# Fitting a nanobody to a DUF1266 protein surface

The site on this DUF1266 domain-containing protein from Enterococcaceae posed a mixed chemical problem. Its helices displayed hydrophobic side chains among acidic ones, next to loops bearing serine, asparagine and tyrosine. A binder had to cover the nonpolar surface while leaving the polar groups with partners or access to water.

Target sequence: MIEEILSFALLAELELLTKSTYLEKLDSYFITNSNNDLLLELEFMYENTNDAINKIFNSYFDNLDLQLFGKLLFQNIESIYLSNEFTINEFAQKMYLLWNLYIPYPINEKEPFWTLSYADDCLSYGDEKQTRFLYEKTFNYYH

Starting nanobody (VHH): QVQLQESGGGLVQAGGSLRLSCAASGNTSSIKAMGWYRQAPGKEREFVAAIANNGTTAYADSVKGRFTISRDNAKNTVYLQMNSLKPEDTAVYYCASPRGIYWGQGTQVTVSS

All structures and binding outcomes here were computed, and none was measured. Residues are numbered sequentially along each chain, without an antibody numbering scheme. Each variant was built from and compared with the reference, meaning the best design so far.

## 1. T56V/P98V

In the binder, Thr56 of CDR2 lay against target Asn35 and Asp37, and Pro98 of CDR3 against target Phe44. Predicted binding was reduced. The variant could not be placed reliably on the target, leaving the cause unclear.

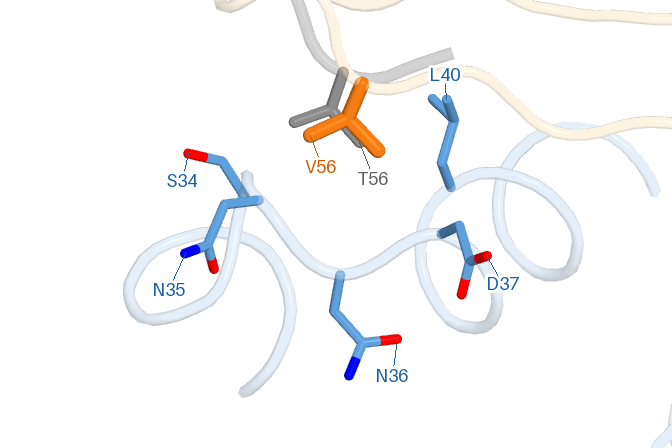
T56V is shown with the old side chain gray, the new one orange, and target Ser34, Asn35, Asn36, Asp37 and Leu40 blue. Dashes in these pictures mark polar contacts in a single prediction; the text goes by what most predictions agree on, which may be fewer bonds.

## 2. M34R/G35L/S97N

The binder's Met34 and Gly35 (CDR1) and Ser97 (CDR3) each grazed target Phe44. The changes were predicted to impair binding severely, and no dependable complex emerged. Position 34 usually faces a nanobody's core, so arginine there may have disturbed the fold.

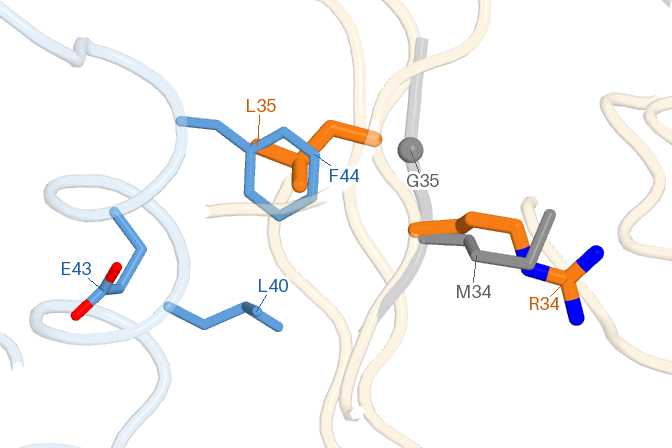
G35L and M34R are overlaid on the earlier pose beside target Leu40, Glu43 and Phe44.

## 3. A33W/P98V

Binder Ala33 (CDR1) and Pro98 both rested on target Phe44. Predicted binding was far weaker, with the binder's placement uncertain. Tryptophan may have overfilled a space suited to a methyl group, although its effect was not isolated.

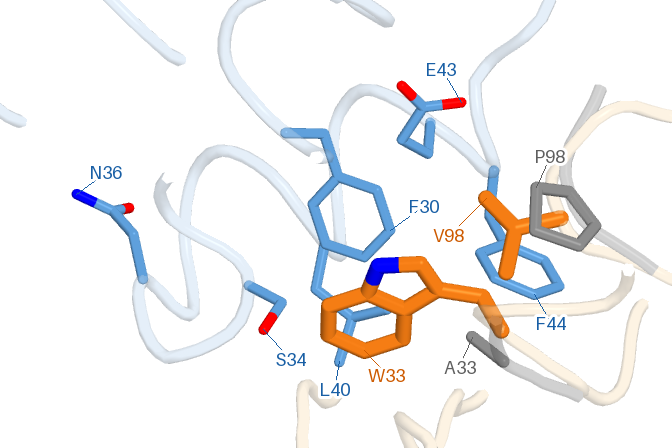
A33W and P98V are overlaid on the earlier pose near target Phe30, Leu40 and Phe44.

## 4. G35K/T56V/G100D

Binder Gly35 brushed target Phe44, Thr56 met target Asn35 and Asp37, and Gly100 (CDR3) had no consistent partner. Predicted binding was sharply reduced, and no reliable contacts could be assigned. A buried lysine or an added negative charge near this acidic surface could each have been costly.

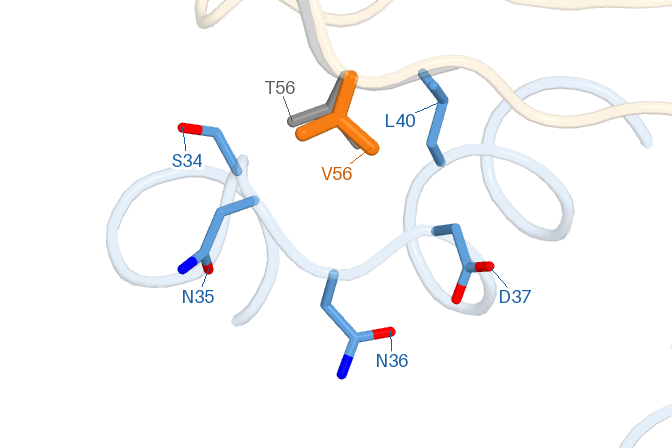
T56V is overlaid on the earlier pose near target Asn35 and Asp37.

## 5. G35V/I51V

Binder Gly35 and Ile51 (CDR2) made only glancing contact with target Phe44 and Leu40, respectively. The pair was predicted to diminish binding greatly, leaving no settled arrangement. Because I51V was conservative, crowding at position 35 seemed the likelier cause.

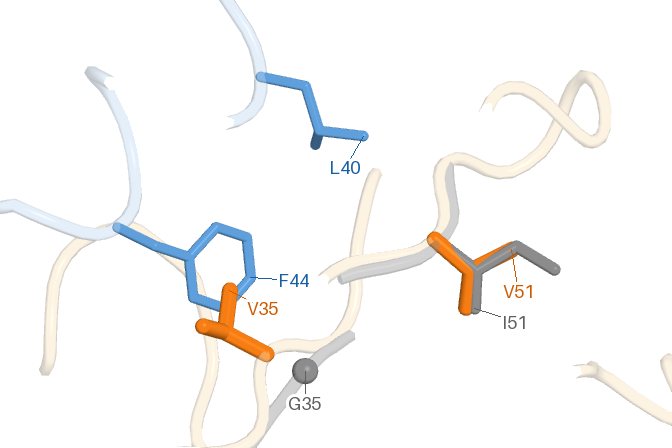
G35V and I51V are overlaid on the earlier pose with target Leu40 and Phe44.

## 6. A50V/A58M/P98N

In the binder's CDR2, Ala50 touched target Leu40 and Phe44, and Ala58 touched target Leu40 and Glu41. Binder Pro98 also met the Phe44 ring. Predicted binding was much weaker. Without a trustworthy structure, excess bulk around target Leu40 was only one possible explanation.

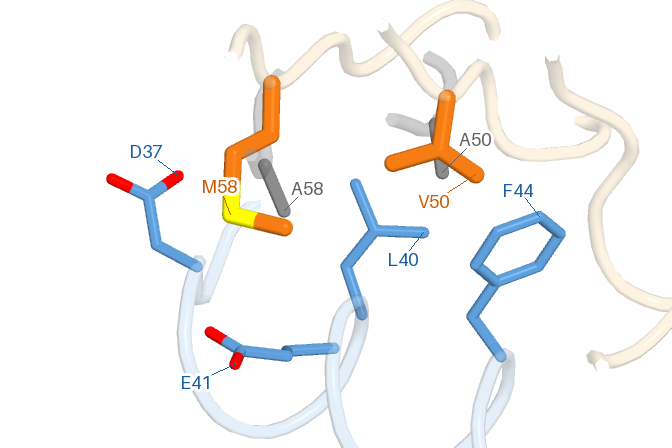
A58M and A50V appear with target Asp37, Leu40, Glu41 and Phe44.

## 7. N54L/T56V/A58V

Within CDR2, Asn54 hydrogen-bonded to target Ser34, Thr56 contacted target Asn35 and Asp37, and Ala58 met target Leu40 and Glu41. Predicted binding was improved, and this variant became the reference.

Leu54 traded the hydrogen bond for packing against target Asn35. Val56 kept both neighbours and added a backbone hydrogen bond with Asn35, while Val58 extended its contacts to target Asp37. Elsewhere, binder Lys32 reached target Phe30 and Pro98 reached target Glu43. Binder Phe47 lost target Glu41, and binder Lys64 no longer sat near the like-charged target Lys55. Closer nonpolar packing along CDR2 probably helped, but no single change could be credited.

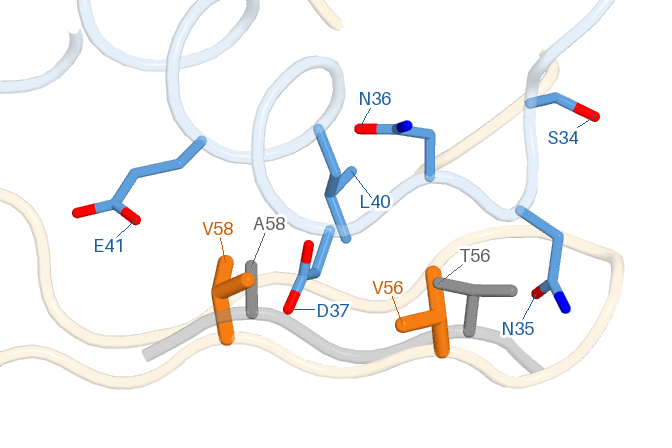
T56V and A58V appear with target Asn35, Asp37, Leu40 and Glu41.

## 8. G55L

Binder Gly55, in CDR2, scarcely reached target Asn35. This single change was predicted to impair binding heavily, and no credible placement remained. So light a contact did not explain the loss; the turn may have needed backbone angles that glycine adopts more easily than leucine.

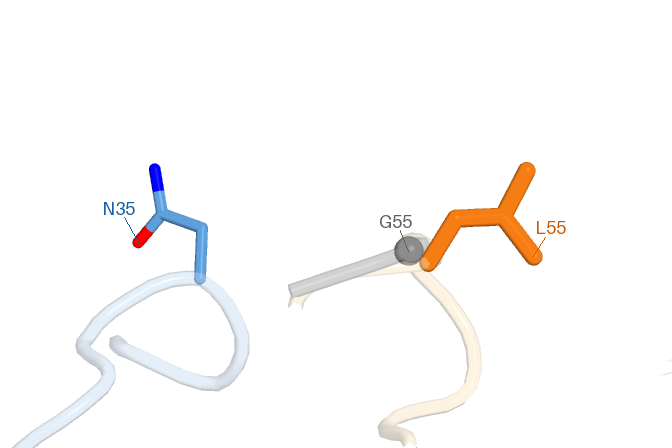
G55L appears beside target Asn35.

## 9. G35S/L54F/P98A

Binder Gly35 skimmed target Phe44, Leu54 leaned on target Asn35, and Pro98 contacted target Glu43 and Phe44. Predicted binding was greatly reduced, and the interface was unresolved. Crowding at position 35, an awkward ring at 54 or lost packing at 98 could all have contributed.

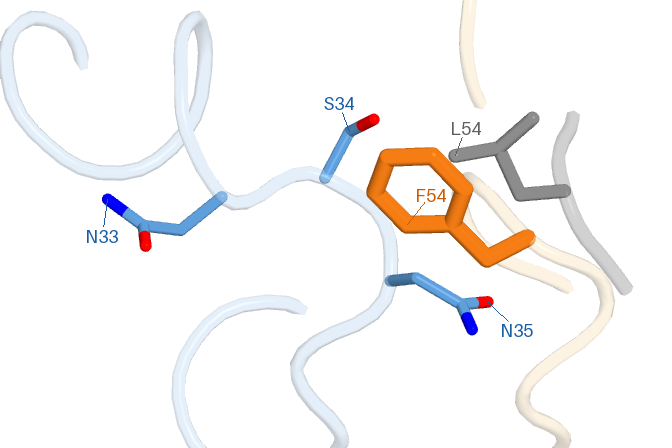
L54F is overlaid on the earlier pose beside target Asn33, Ser34 and Asn35.

## 10. A50V/I51V/P98Y

Binder Ala50 sat against target Leu40 and Phe44, Ile51 grazed that leucine, and Pro98 met target Glu43 and Phe44. The combination gave far weaker predicted binding, with no convincing complex. A50V had now appeared in two large losses, suggesting limited room there without proving it.

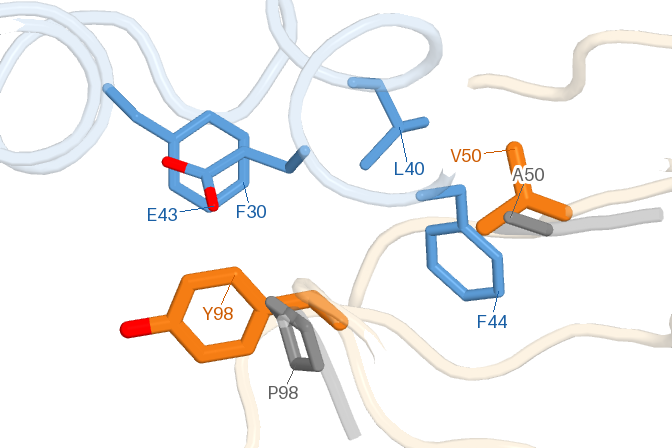
P98Y and A50V appear with target Phe30, Leu40, Glu43 and Phe44.

## 11. G35L/A52I/P98Y

Binder Gly35 lay at the edge of target Phe44, Ala52 (CDR2) touched target Leu40, and Pro98 touched target Glu43 and Phe44. These changes were predicted to diminish binding sharply, and the geometry was uncertain. Enlarging two small residues may have held the target away, whatever the tyrosine contributed.

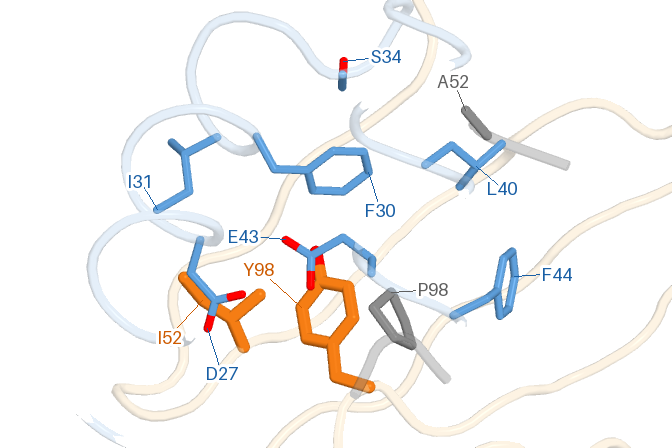
P98Y and A52I appear with target Phe30, Leu40, Glu43 and Phe44.

## 12. P98W

Binder Pro98 rested against target Glu43 and Phe44. Tryptophan was predicted to boost binding and was carried into the reference.

Trp98 retained both contacts and added target Asp27, Phe30 and Ile31. Binder Ser97 gained a backbone hydrogen bond with target Tyr46. Meanwhile, binder Arg99 lost its packing against target Leu23 and Tyr46 and its backbone hydrogen bond with Glu43. The broad indole ring bridged two helical stretches of the target, which apparently outweighed those losses. Proline was therefore dispensable, and the earlier tyrosine variants may have suffered from their accompanying changes.

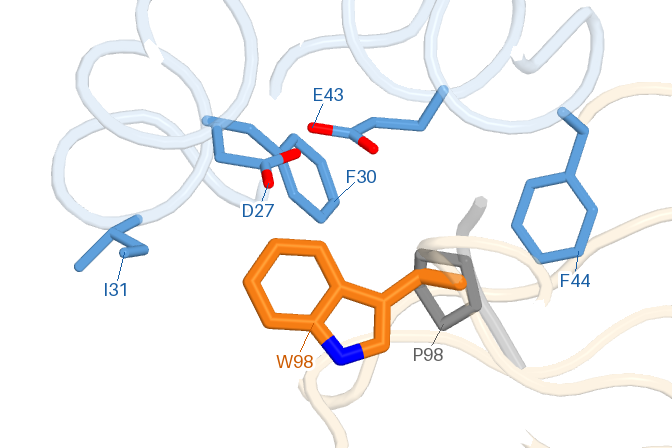
P98W appears with target Asp27, Phe30, Ile31, Glu43 and Phe44.

## 13. K32L/S97D

Binder Lys32 (CDR1) lay on target Phe30, and Ser97 shared a backbone hydrogen bond with target Tyr46. Predicted binding was stronger, so both changes joined the reference.

Leu32 covered target Ile31 as well as Phe30, and Asp97 preserved the hydrogen bond. Binder Arg99 stopped packing against target Asp27 but kept their salt bridge. Leucine plausibly suited the hydrophobic patch better than lysine, though the two changes were not separated.

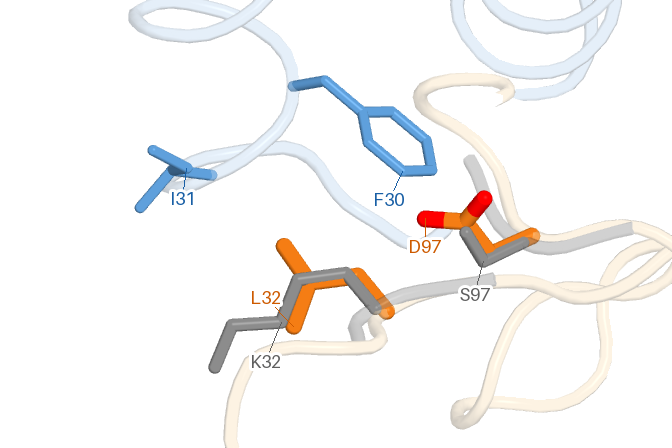
K32L and S97D appear with target Phe30 and Ile31.

## 14. G35V/A52L/R99K

Binder Gly35 lightly touched target Phe44, Ala52 met target Leu40, and Arg99 formed the salt bridge with target Asp27. Predicted binding was severely reduced, with no reliable placement. Lysine preserved the charge, so added bulk at 35 or 52 was the more plausible cause, although arginine's reach may also have mattered.

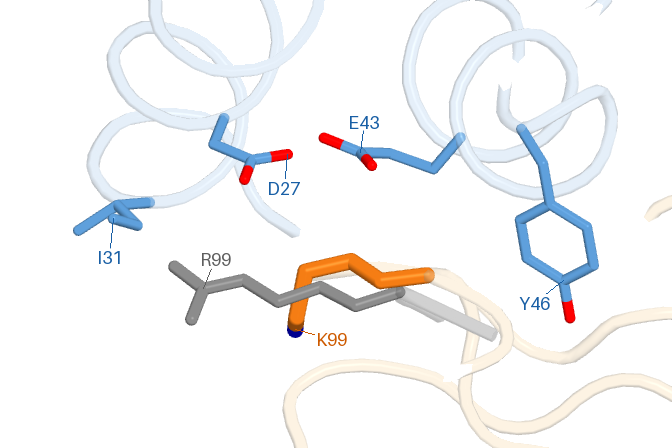
R99K is overlaid on the earlier pose near target Asp27, Ile31, Glu43 and Tyr46.

## 15. L32I/A50H

Binder Leu32 covered target Phe30 and Ile31, while Ala50 adjoined target Leu40 and Phe44. Much weaker binding was predicted, and the new contacts were undetermined. Histidine was probably too large for position 50, but isoleucine's different branching could not be excluded.

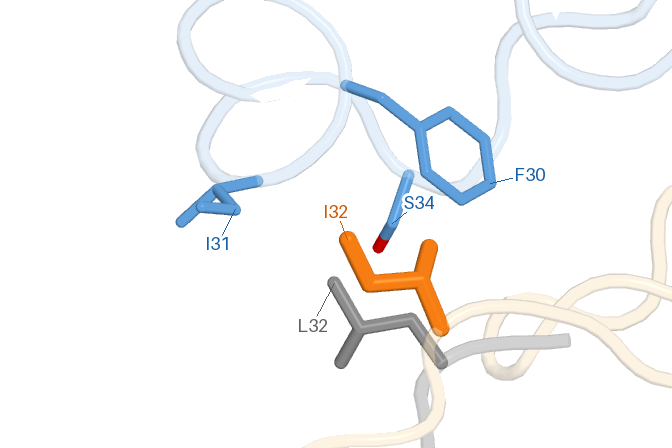
L32I is overlaid on the earlier pose beside target Phe30, Ile31 and Ser34.

## 16. M34Q/G100T

Binder Met34 and Gly100 made marginal contact with target Phe44 and Tyr46, respectively. The changes were predicted to impair binding greatly.

Gln34 still grazed Phe44, while Thr100 had no lasting partner. Target Tyr46 gained contact with binder Ile101 but lost its packing with Tyr37 and Trp103 and its hydrogen bond with Asp97. Replacing glycine may have reshaped CDR3 around that tyrosine, although a polar residue at 34 could also have unsettled the core.

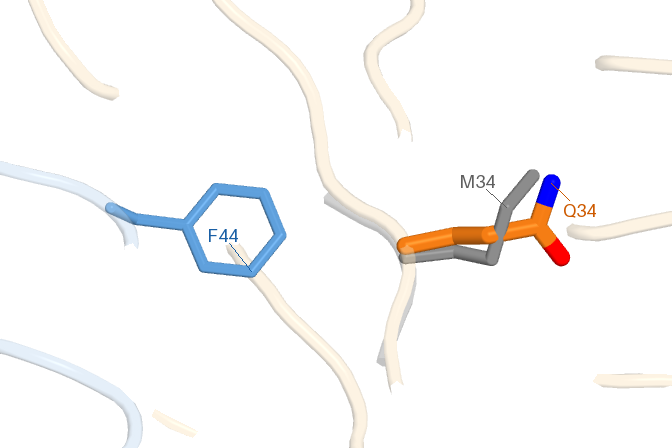
M34Q appears beside target Phe44.

## The resulting design and what the target favors

Variant 13 was the best overall. It carried K32L/N54L/T56V/A58V/S97D/P98W, and its predicted binding was far stronger than that of the starting design, with a confidently modelled interface.

Final sequence: QVQLQESGGGLVQAGGSLRLSCAASGNTSSILAMGWYRQAPGKEREFVAAIANLGVTVYADSVKGRFTISRDNAKNTVYLQMNSLKPEDTAVYYCADWRGIYWGQGTQVTVSS

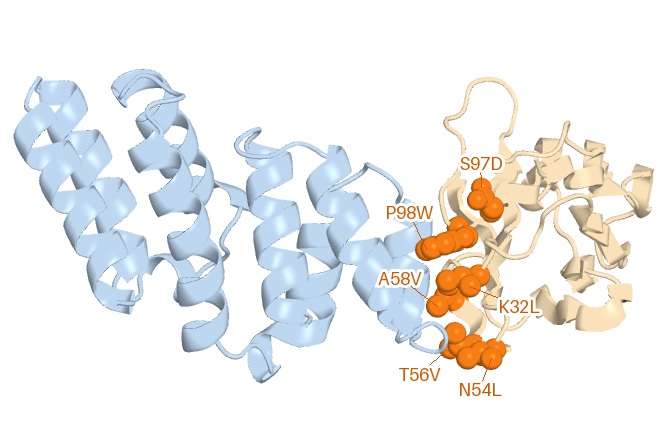
The final complex shows the target in pale blue, the binder in pale orange, and side chains differing from the start as orange spheres.

The predictions favor hydrophobic coverage of target Phe30 and Ile31, supplied by a large aromatic residue at binder position 98 and an aliphatic one at 32. Of the retained changes, only P98W was examined alone. Along target Asn35 to Glu41, they favor the moderate nonpolar side chains of binder Leu54, Val56 and Val58 as a group.

Around target Leu40 and Phe44, the preferred binder surface stays low, with alanines at 33, 50 and 52 and glycine at 35, flanked by the framework aromatics Tyr37 and Phe47. Binder Tyr37 also hydrogen-bonds to the Phe44 backbone and joins Asp97 and Trp103 in holding target Tyr46, while the positive Arg99 pairs with target Asp27.

The predictions argue against enlarging those small central residues, making binder Met34 polar, or replacing Gly55 or Gly100. Apart from G55L, these cautions rest on combined changes, but they suggest that a residue with little target contact is not necessarily free to vary.